Q: A phenylalanine on one of the target's helices lies amid a cluster of binder side chains. The target is the 3'-5' exoribonuclease Rv2179c-like domain-containing protein from Sphingobium, possibly a single domain of it, and the design is a 76-residue minibinder.

Target sequence: MNDIETLGTGDDALITSIGAVKFNANGIISVFHQGIDPVNAQALGLKLDARTVFWWFDEERADARRALLSLPRHPLAVVLQRYREWYGDESLPTWGNGASFDNVLMRSAFRAAGHEMPWDFRFDRCYRTMKSLPGAPRMERSGVHHDALDDARSQALHLIDIAKHLGVPL

Starting binder: NEKLKKKLEAIIKKGDEVLLIRAFSLLELVKAMEKKVGKNSEAYKKTMKEIKEFKKYAIKVEKTKDKIKKKIKKLN

How do they meet?

A: That phenylalanine is the target's Phe57, and both of the binder's contacting helices reach it. The first also runs past the target's Gln42, Leu48 and Leu69, while the second covers the target's Phe54. All structures and binding outcomes here are computed, not measured. Each step alters the template, meaning the best binder so far.

Q: Should I expect Lys65→Pro to leave binding intact, or change it?

A: Change it, for the worse, the prediction says. Lys65, in the binder's second helix, only grazes the target's Leu48, yet the proline variant has no reliable placement. Proline probably disrupts the helix, so lysine stays.

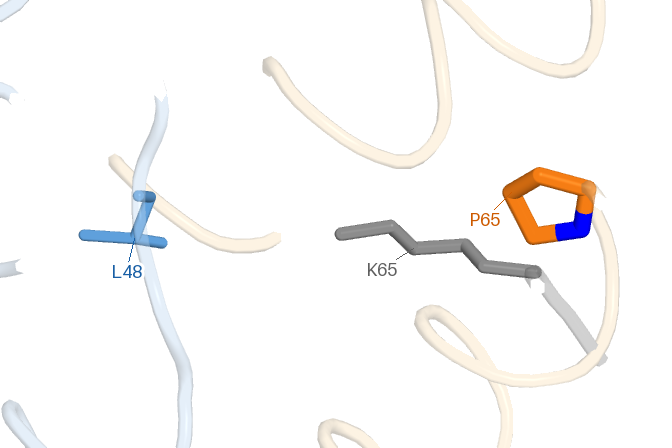
Lys65→Pro beside the target's Leu48, with the old side chain gray, the new one orange and target residues blue. Only one of the repeated predictions is pictured each time, with dashes for its possible hydrogen bonds; a bond that most other predictions lack is treated as absent in the text.

Q: Is binding impaired by Leu20→Ile?

A: Not at all; it's predicted to be enhanced. In the first helix, Ile20 keeps leucine's contacts with the target's Pro38, Val39, Gln42 and Leu48 and also reaches Leu14. The binder's Lys13 gains backbone hydrogen bonds with the target's Gln42 and Ala43, while the binder's Asp16 trades its hydrogen bond to Gln42 for packing. Isoleucine's branching may fit this mostly nonpolar patch better. This becomes the template.

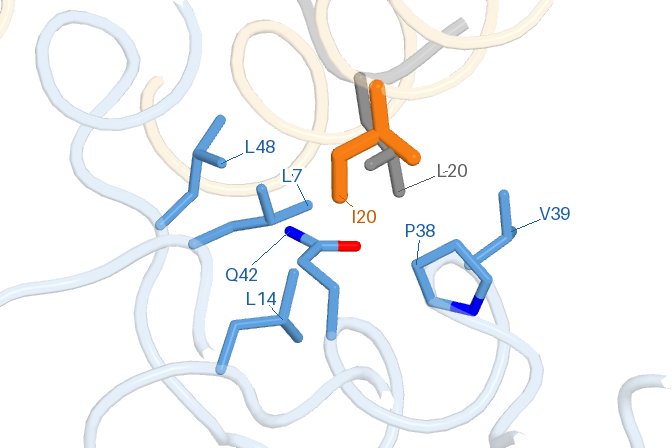
Leu20→Ile among the target's Leu7, Leu14, Pro38, Val39, Gln42 and Leu48.

Q: Does Lys31→Arg weaken binding?

A: No, predicted binding looks unaffected. In this comparison Lys31, on the first helix, rests against the target's Leu69, and arginine touches Arg66 as well. Both are long and positively charged, which may make them interchangeable. The template keeps lysine.

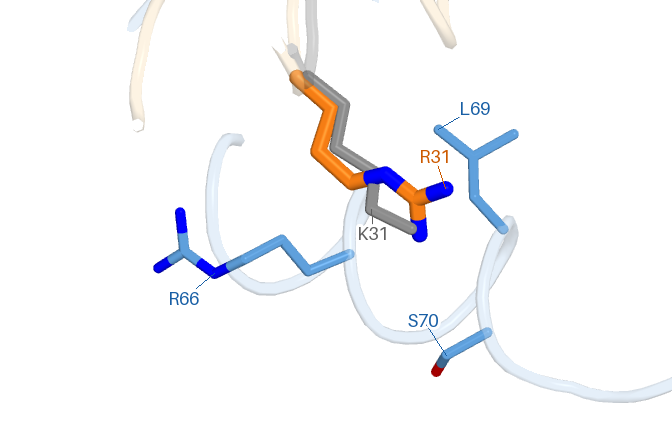
Lys31→Arg near the target's Arg66, Leu69 and Ser70.

Q: Should I expect Asp16→Phe to preserve binding, or alter it?

A: Alter it, for the better, in the model. Both side chains lie against the target's Gln42 and Leu48, but a nonpolar ring plausibly suits the leucine better than a carboxylate does. The binder's Phe54 also meets the target's Phe54, although the binder's Leu19 loses the target's Leu48 and Ala50, and Ile20 lets go of the target's Leu14. Phe16 is carried forward.

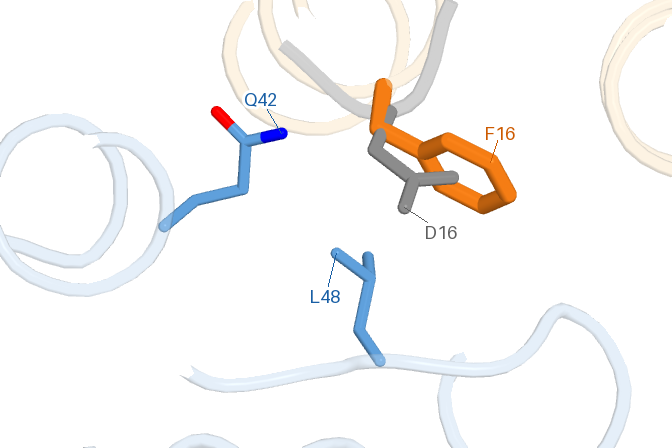
Asp16→Phe beside the target's Gln42 and Leu48.

Q: Is binding impaired by Leu26→Gln?

A: Yes, predicted binding is severely impaired. Leu26 packs from the first helix onto the target's Phe57, and with glutamine no dependable complex emerges. A polar amide is presumably a poor cover for that ring. Leucine stays.

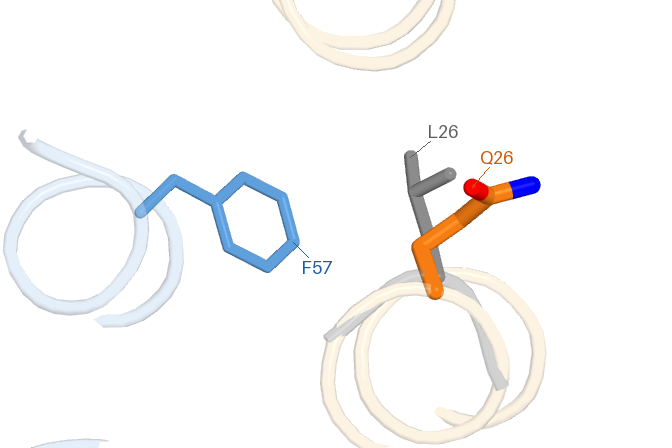
Leu26→Gln next to the target's Phe57.

Q: Does Ile51→Trp weaken binding?

A: Yes, it's predicted to, and by a lot. Ile51 meets the target's Phe57 from the second helix, whereas the tryptophan variant has no trustworthy pose. The large indole may not fit in this cluster, and it is not kept.

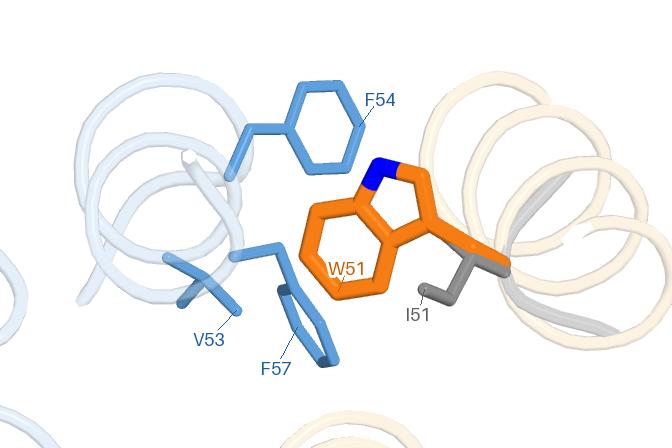
Ile51→Trp overlaid on the template's pose, with the target's Val53, Phe54 and Phe57.

Q: Should I expect Phe24→Glu to leave binding intact, or change it?

A: Change it, much for the worse, by the prediction. Phe24, in the first helix, sits against the target's Pro38, Leu68, Leu69 and Arg73. With glutamate the binder cannot be placed reliably. Despite the nearby arginine, this probably puts a charge where nonpolar packing is needed. The template is unchanged.

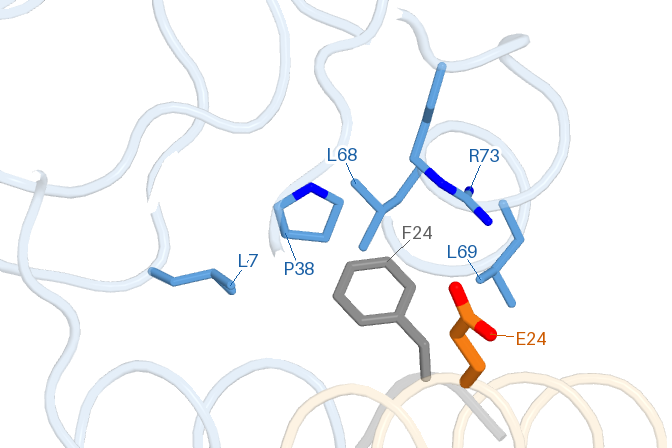
Phe24→Glu overlaid on the template's pose, with the target's Leu7, Pro38, Leu68, Leu69 and Arg73.

Q: Is binding impaired by Lys31→Gly?

A: Yes, heavily, in the model. Lysine here lies along the target's Arg66 and Leu69, while glycine holds no lasting contact. The binder's Val30 also loses the target's Phe57 and Arg65, and Phe16 loses the target's Gln42, although the binder's Ala23 gains Phe57. Glycine removes packing and may loosen the helix. Lysine stays.

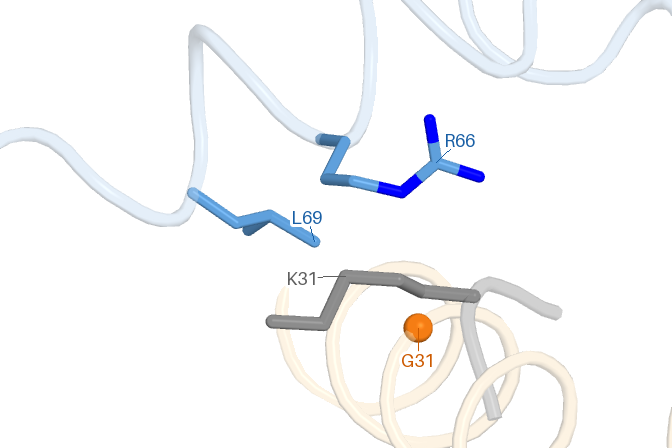
Lys31→Gly beside the target's Arg66 and Leu69.

Q: Does Ile51→Asn weaken binding?

A: Yes, the predicted loss is large. Isoleucine's packing on the target's Phe57 gives way to an uncertain pose. Asparagine is not bulky, so its polarity or its poor fit in helices is the likelier cause. The template keeps Ile51.

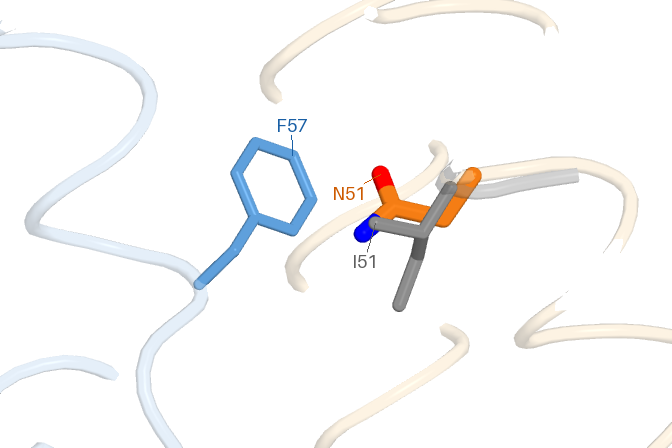
Ile51→Asn overlaid on the template's pose, with the target's Phe57.

Q: Should I expect Ile20→Phe to preserve binding, or alter it?

A: Alter it, with a steep predicted drop. Ile20 nestles among the target's Pro38, Val39, Gln42 and Leu48, and the phenylalanine variant finds no convincing arrangement. A space that takes leucine or isoleucine may be too tight for a ring. Isoleucine stays.

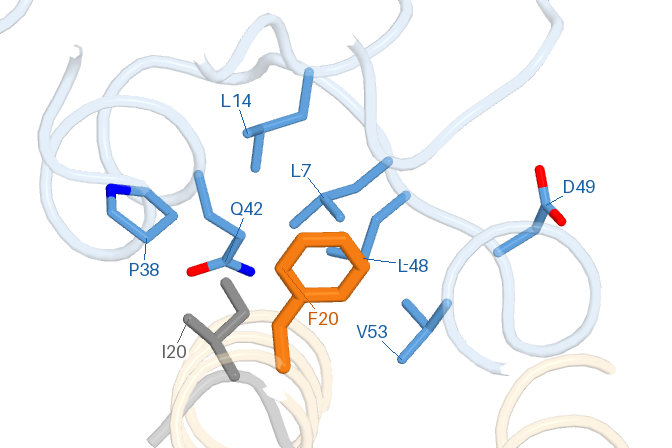
Ile20→Phe overlaid on the template's pose, with target residues including Leu14, Pro38, Gln42 and Leu48.

Q: Is binding impaired by Phe24→Tyr?

A: Not at all; the prediction improves. Tyrosine retains the ring's packing on the target's Pro38, Leu68, Leu69 and Arg73. Elsewhere, the binder's Glu62 comes against the target's Asp49, a pairing of like charges. No hydrogen bond appears for the new hydroxyl, so the contacts don't explain the gain. Tyr24 joins the template.

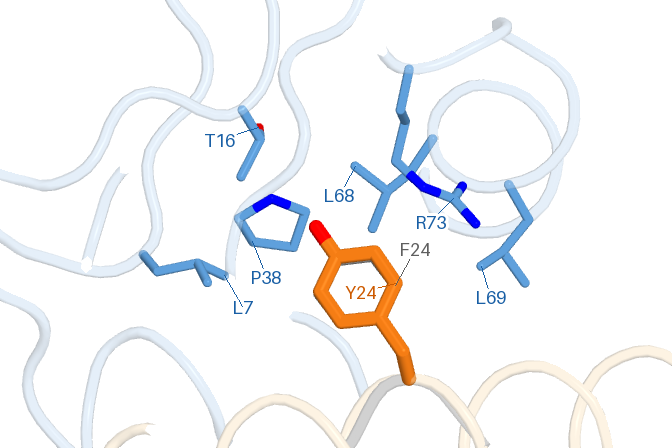
Phe24→Tyr among the target's Leu7, Thr16, Pro38, Leu68, Leu69 and Arg73.

Q: Does Glu28→Tyr weaken binding?

A: Yes, sharply, according to the model. Glu28, on the first helix, leans on the target's Leu69, and tyrosine leaves the binder without a reliable pose. Added bulk or lost charge could matter, but that contact doesn't settle it. Glutamate stays.

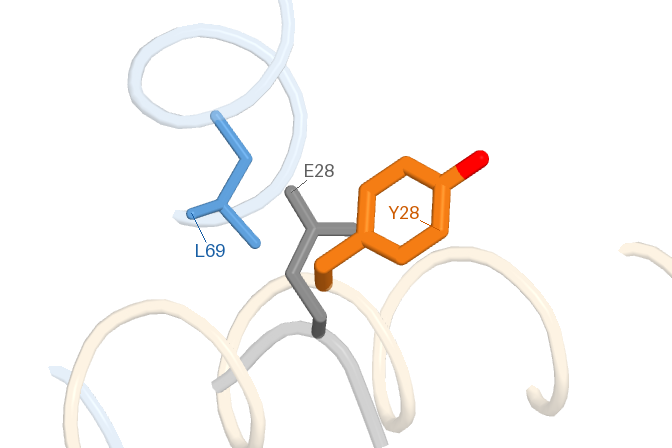
Glu28→Tyr beside the target's Leu69.

Q: Should I expect Ile20→Val/Glu28→Tyr to leave binding intact, or change it?

A: Change it, greatly for the worse, in the prediction. In the template, Ile20 touches the target's Pro38, Gln42 and Leu48, and Glu28 the target's Leu69; the variant has no dependable placement. Tyr28 alone does similar damage, so valine's own effect is unknown. Neither is kept.

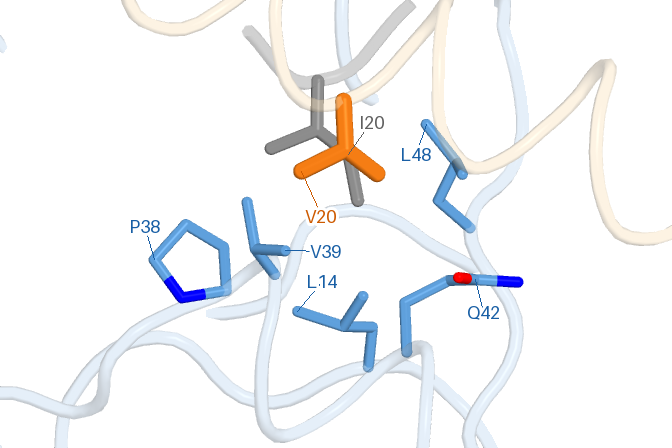
The Ile20→Val substitution, with the target's Leu14, Pro38, Val39, Gln42 and Leu48.

Q: Is binding impaired by Lys31→Met?

A: Yes, predicted binding suffers badly. Methionine might seem able to copy lysine's packing on the target's Arg66 and Leu69, yet no credible complex results. Since arginine is tolerated and glycine is not, the position seems to want a long side chain with a positive tip. The contacts don't show why charge would help. Lysine remains.

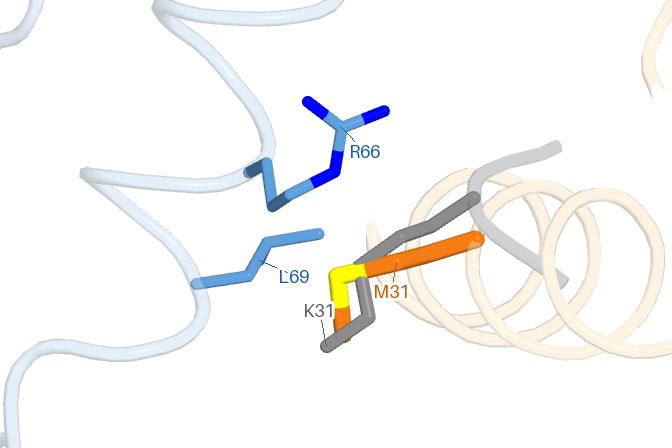
Lys31→Met beside the target's Arg66 and Leu69.

Q: Does Phe16→Leu weaken binding?

A: No, computed binding looks about the same. Leucine covers the target's Gln42 and Leu48 as phenylalanine does. The binder's Lys13 loses its backbone hydrogen bond with Gln42, and its Glu62 parts from the target's like-charged Asp49. Nonpolar surface seems to matter more at position 16 than aromaticity. The template keeps Phe16.

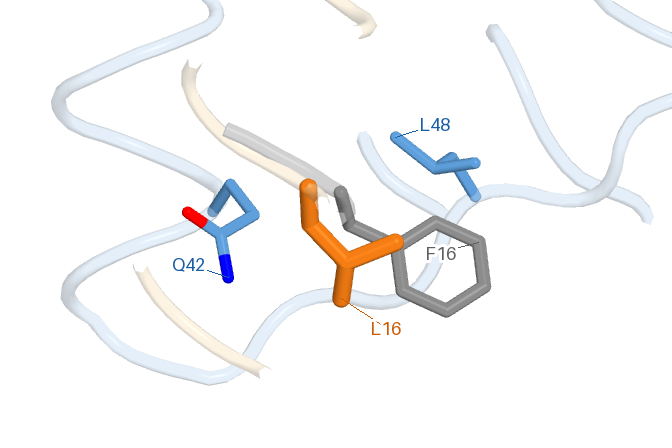
Phe16→Leu against the target's Gln42 and Leu48.

Q: Should I expect Lys13→Phe to preserve binding, or alter it?

A: Preserve it, the prediction says. Phenylalanine at this first-helix position keeps the backbone hydrogen bond with the target's Gln42 and the packing on Ala43. It drops the hydrogen bond to Ala43's backbone but packs on Gln42. Meanwhile the binder's Phe16 and Glu17 lose the target's Gln42 and Val39, respectively. The trades may cancel, and Lys13 stays.

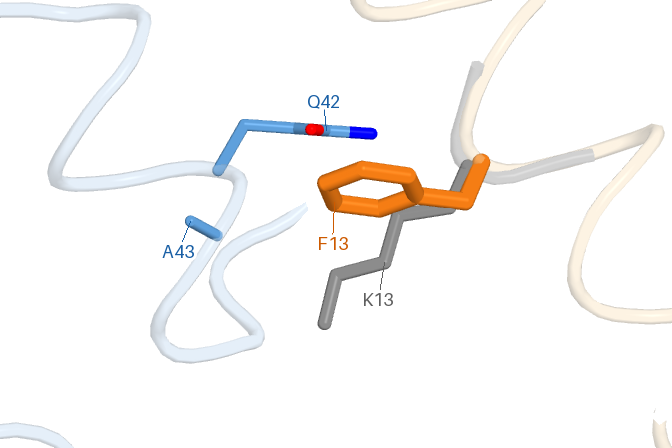
Lys13→Phe beside the target's Gln42 and Ala43.

Q: Is binding impaired by Glu17→Gln/Ala58→Glu?

A: Yes, very much so in the model. Glu17, on the first helix, touches the target's Val39, and Ala58, on the second, the target's Phe54. With both replaced, the pose is unreliable. A larger, charged residue against that ring is a plausible cause, but neither substitution is seen alone. Both are dropped.

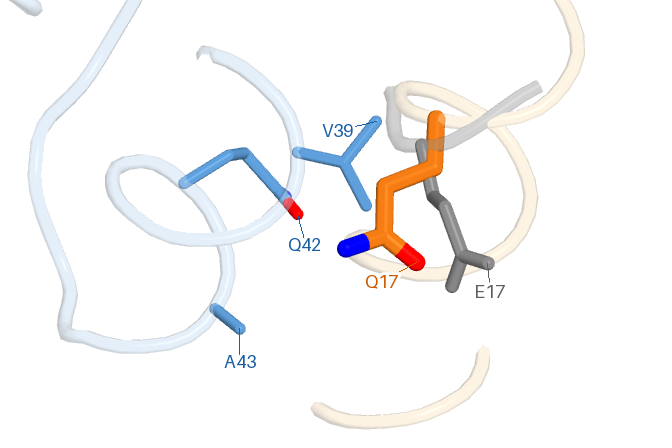
The Glu17→Gln substitution overlaid on the template's pose, with the target's Val39, Gln42 and Ala43.

Q: Does Lys35→Glu/Ile51→Val weaken binding?

A: No, it's predicted to strengthen it. Lys35, on the first helix, has no lasting target contact, while glutamate just brushes the target's Arg66, where a negative charge may be more welcome. Val51 keeps isoleucine's packing on the target's Phe57 with a smaller, still nonpolar side chain. The credit can't be divided, and both are carried forward.

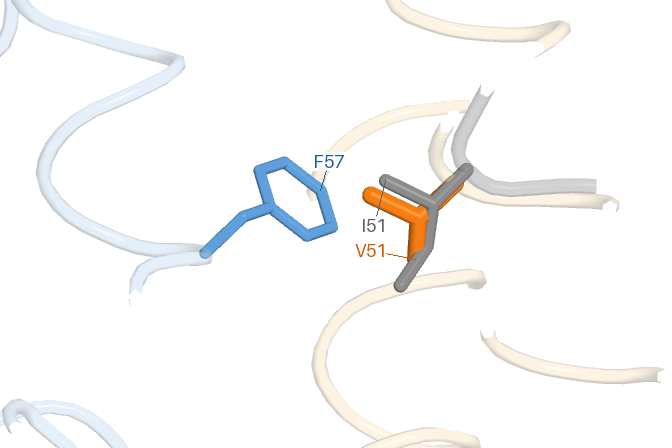
The Ile51→Val substitution beside the target's Phe57.

Q: Which design comes out best overall?

A: The one combining Asp16→Phe/Leu20→Ile/Phe24→Tyr/Lys35→Glu/Ile51→Val. Its predicted binding is far better than the starting design's, and its interface is modelled with confidence.

Final binder: NEKLKKKLEAIIKKGFEVLIIRAYSLLELVKAMEEKVGKNSEAYKKTMKEVKEFKKYAIKVEKTKDKIKKKIKKLN

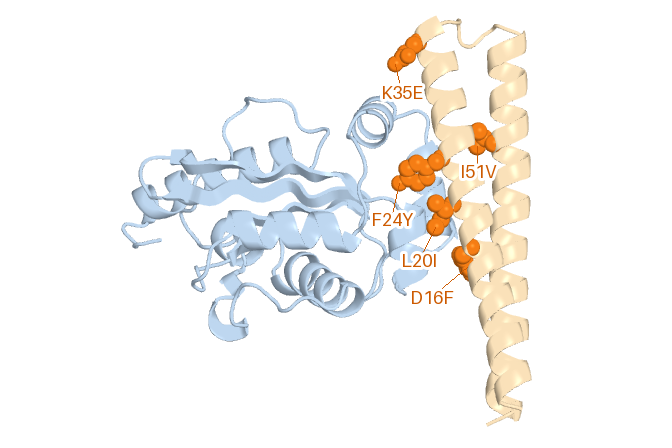
The final complex, with the target pale blue, the binder pale orange and side chains that differ from the start as orange spheres.

Q: What does this target want from a binder?

A: The predictions favor nonpolar side chains of the right size. Around the target's Phe57, that means the binder's Leu26 and a compact valine or isoleucine at 51, alongside Leu27, Val30 and Phe54. Near the target's Gln42 and Leu48, they favor isoleucine at binder position 20 and phenylalanine or leucine at 16. Against the target's Pro38, Leu68, Leu69 and Arg73, they favor a ring at 24, preferably tyrosine.

At the edges, they favor lysine or arginine at binder position 31 and keeping Glu28, while 13 accepts lysine or phenylalanine. The binder's Glu34 and Lys39 form modelled salt bridges with the target's Arg65 and Glu59, respectively, though no step probes them.

They argue against polar replacements facing the target's Phe57, glutamate at binder position 24, bulky rings at 20, 28 or 51, glycine or methionine at 31, and proline at 65 in the second helix.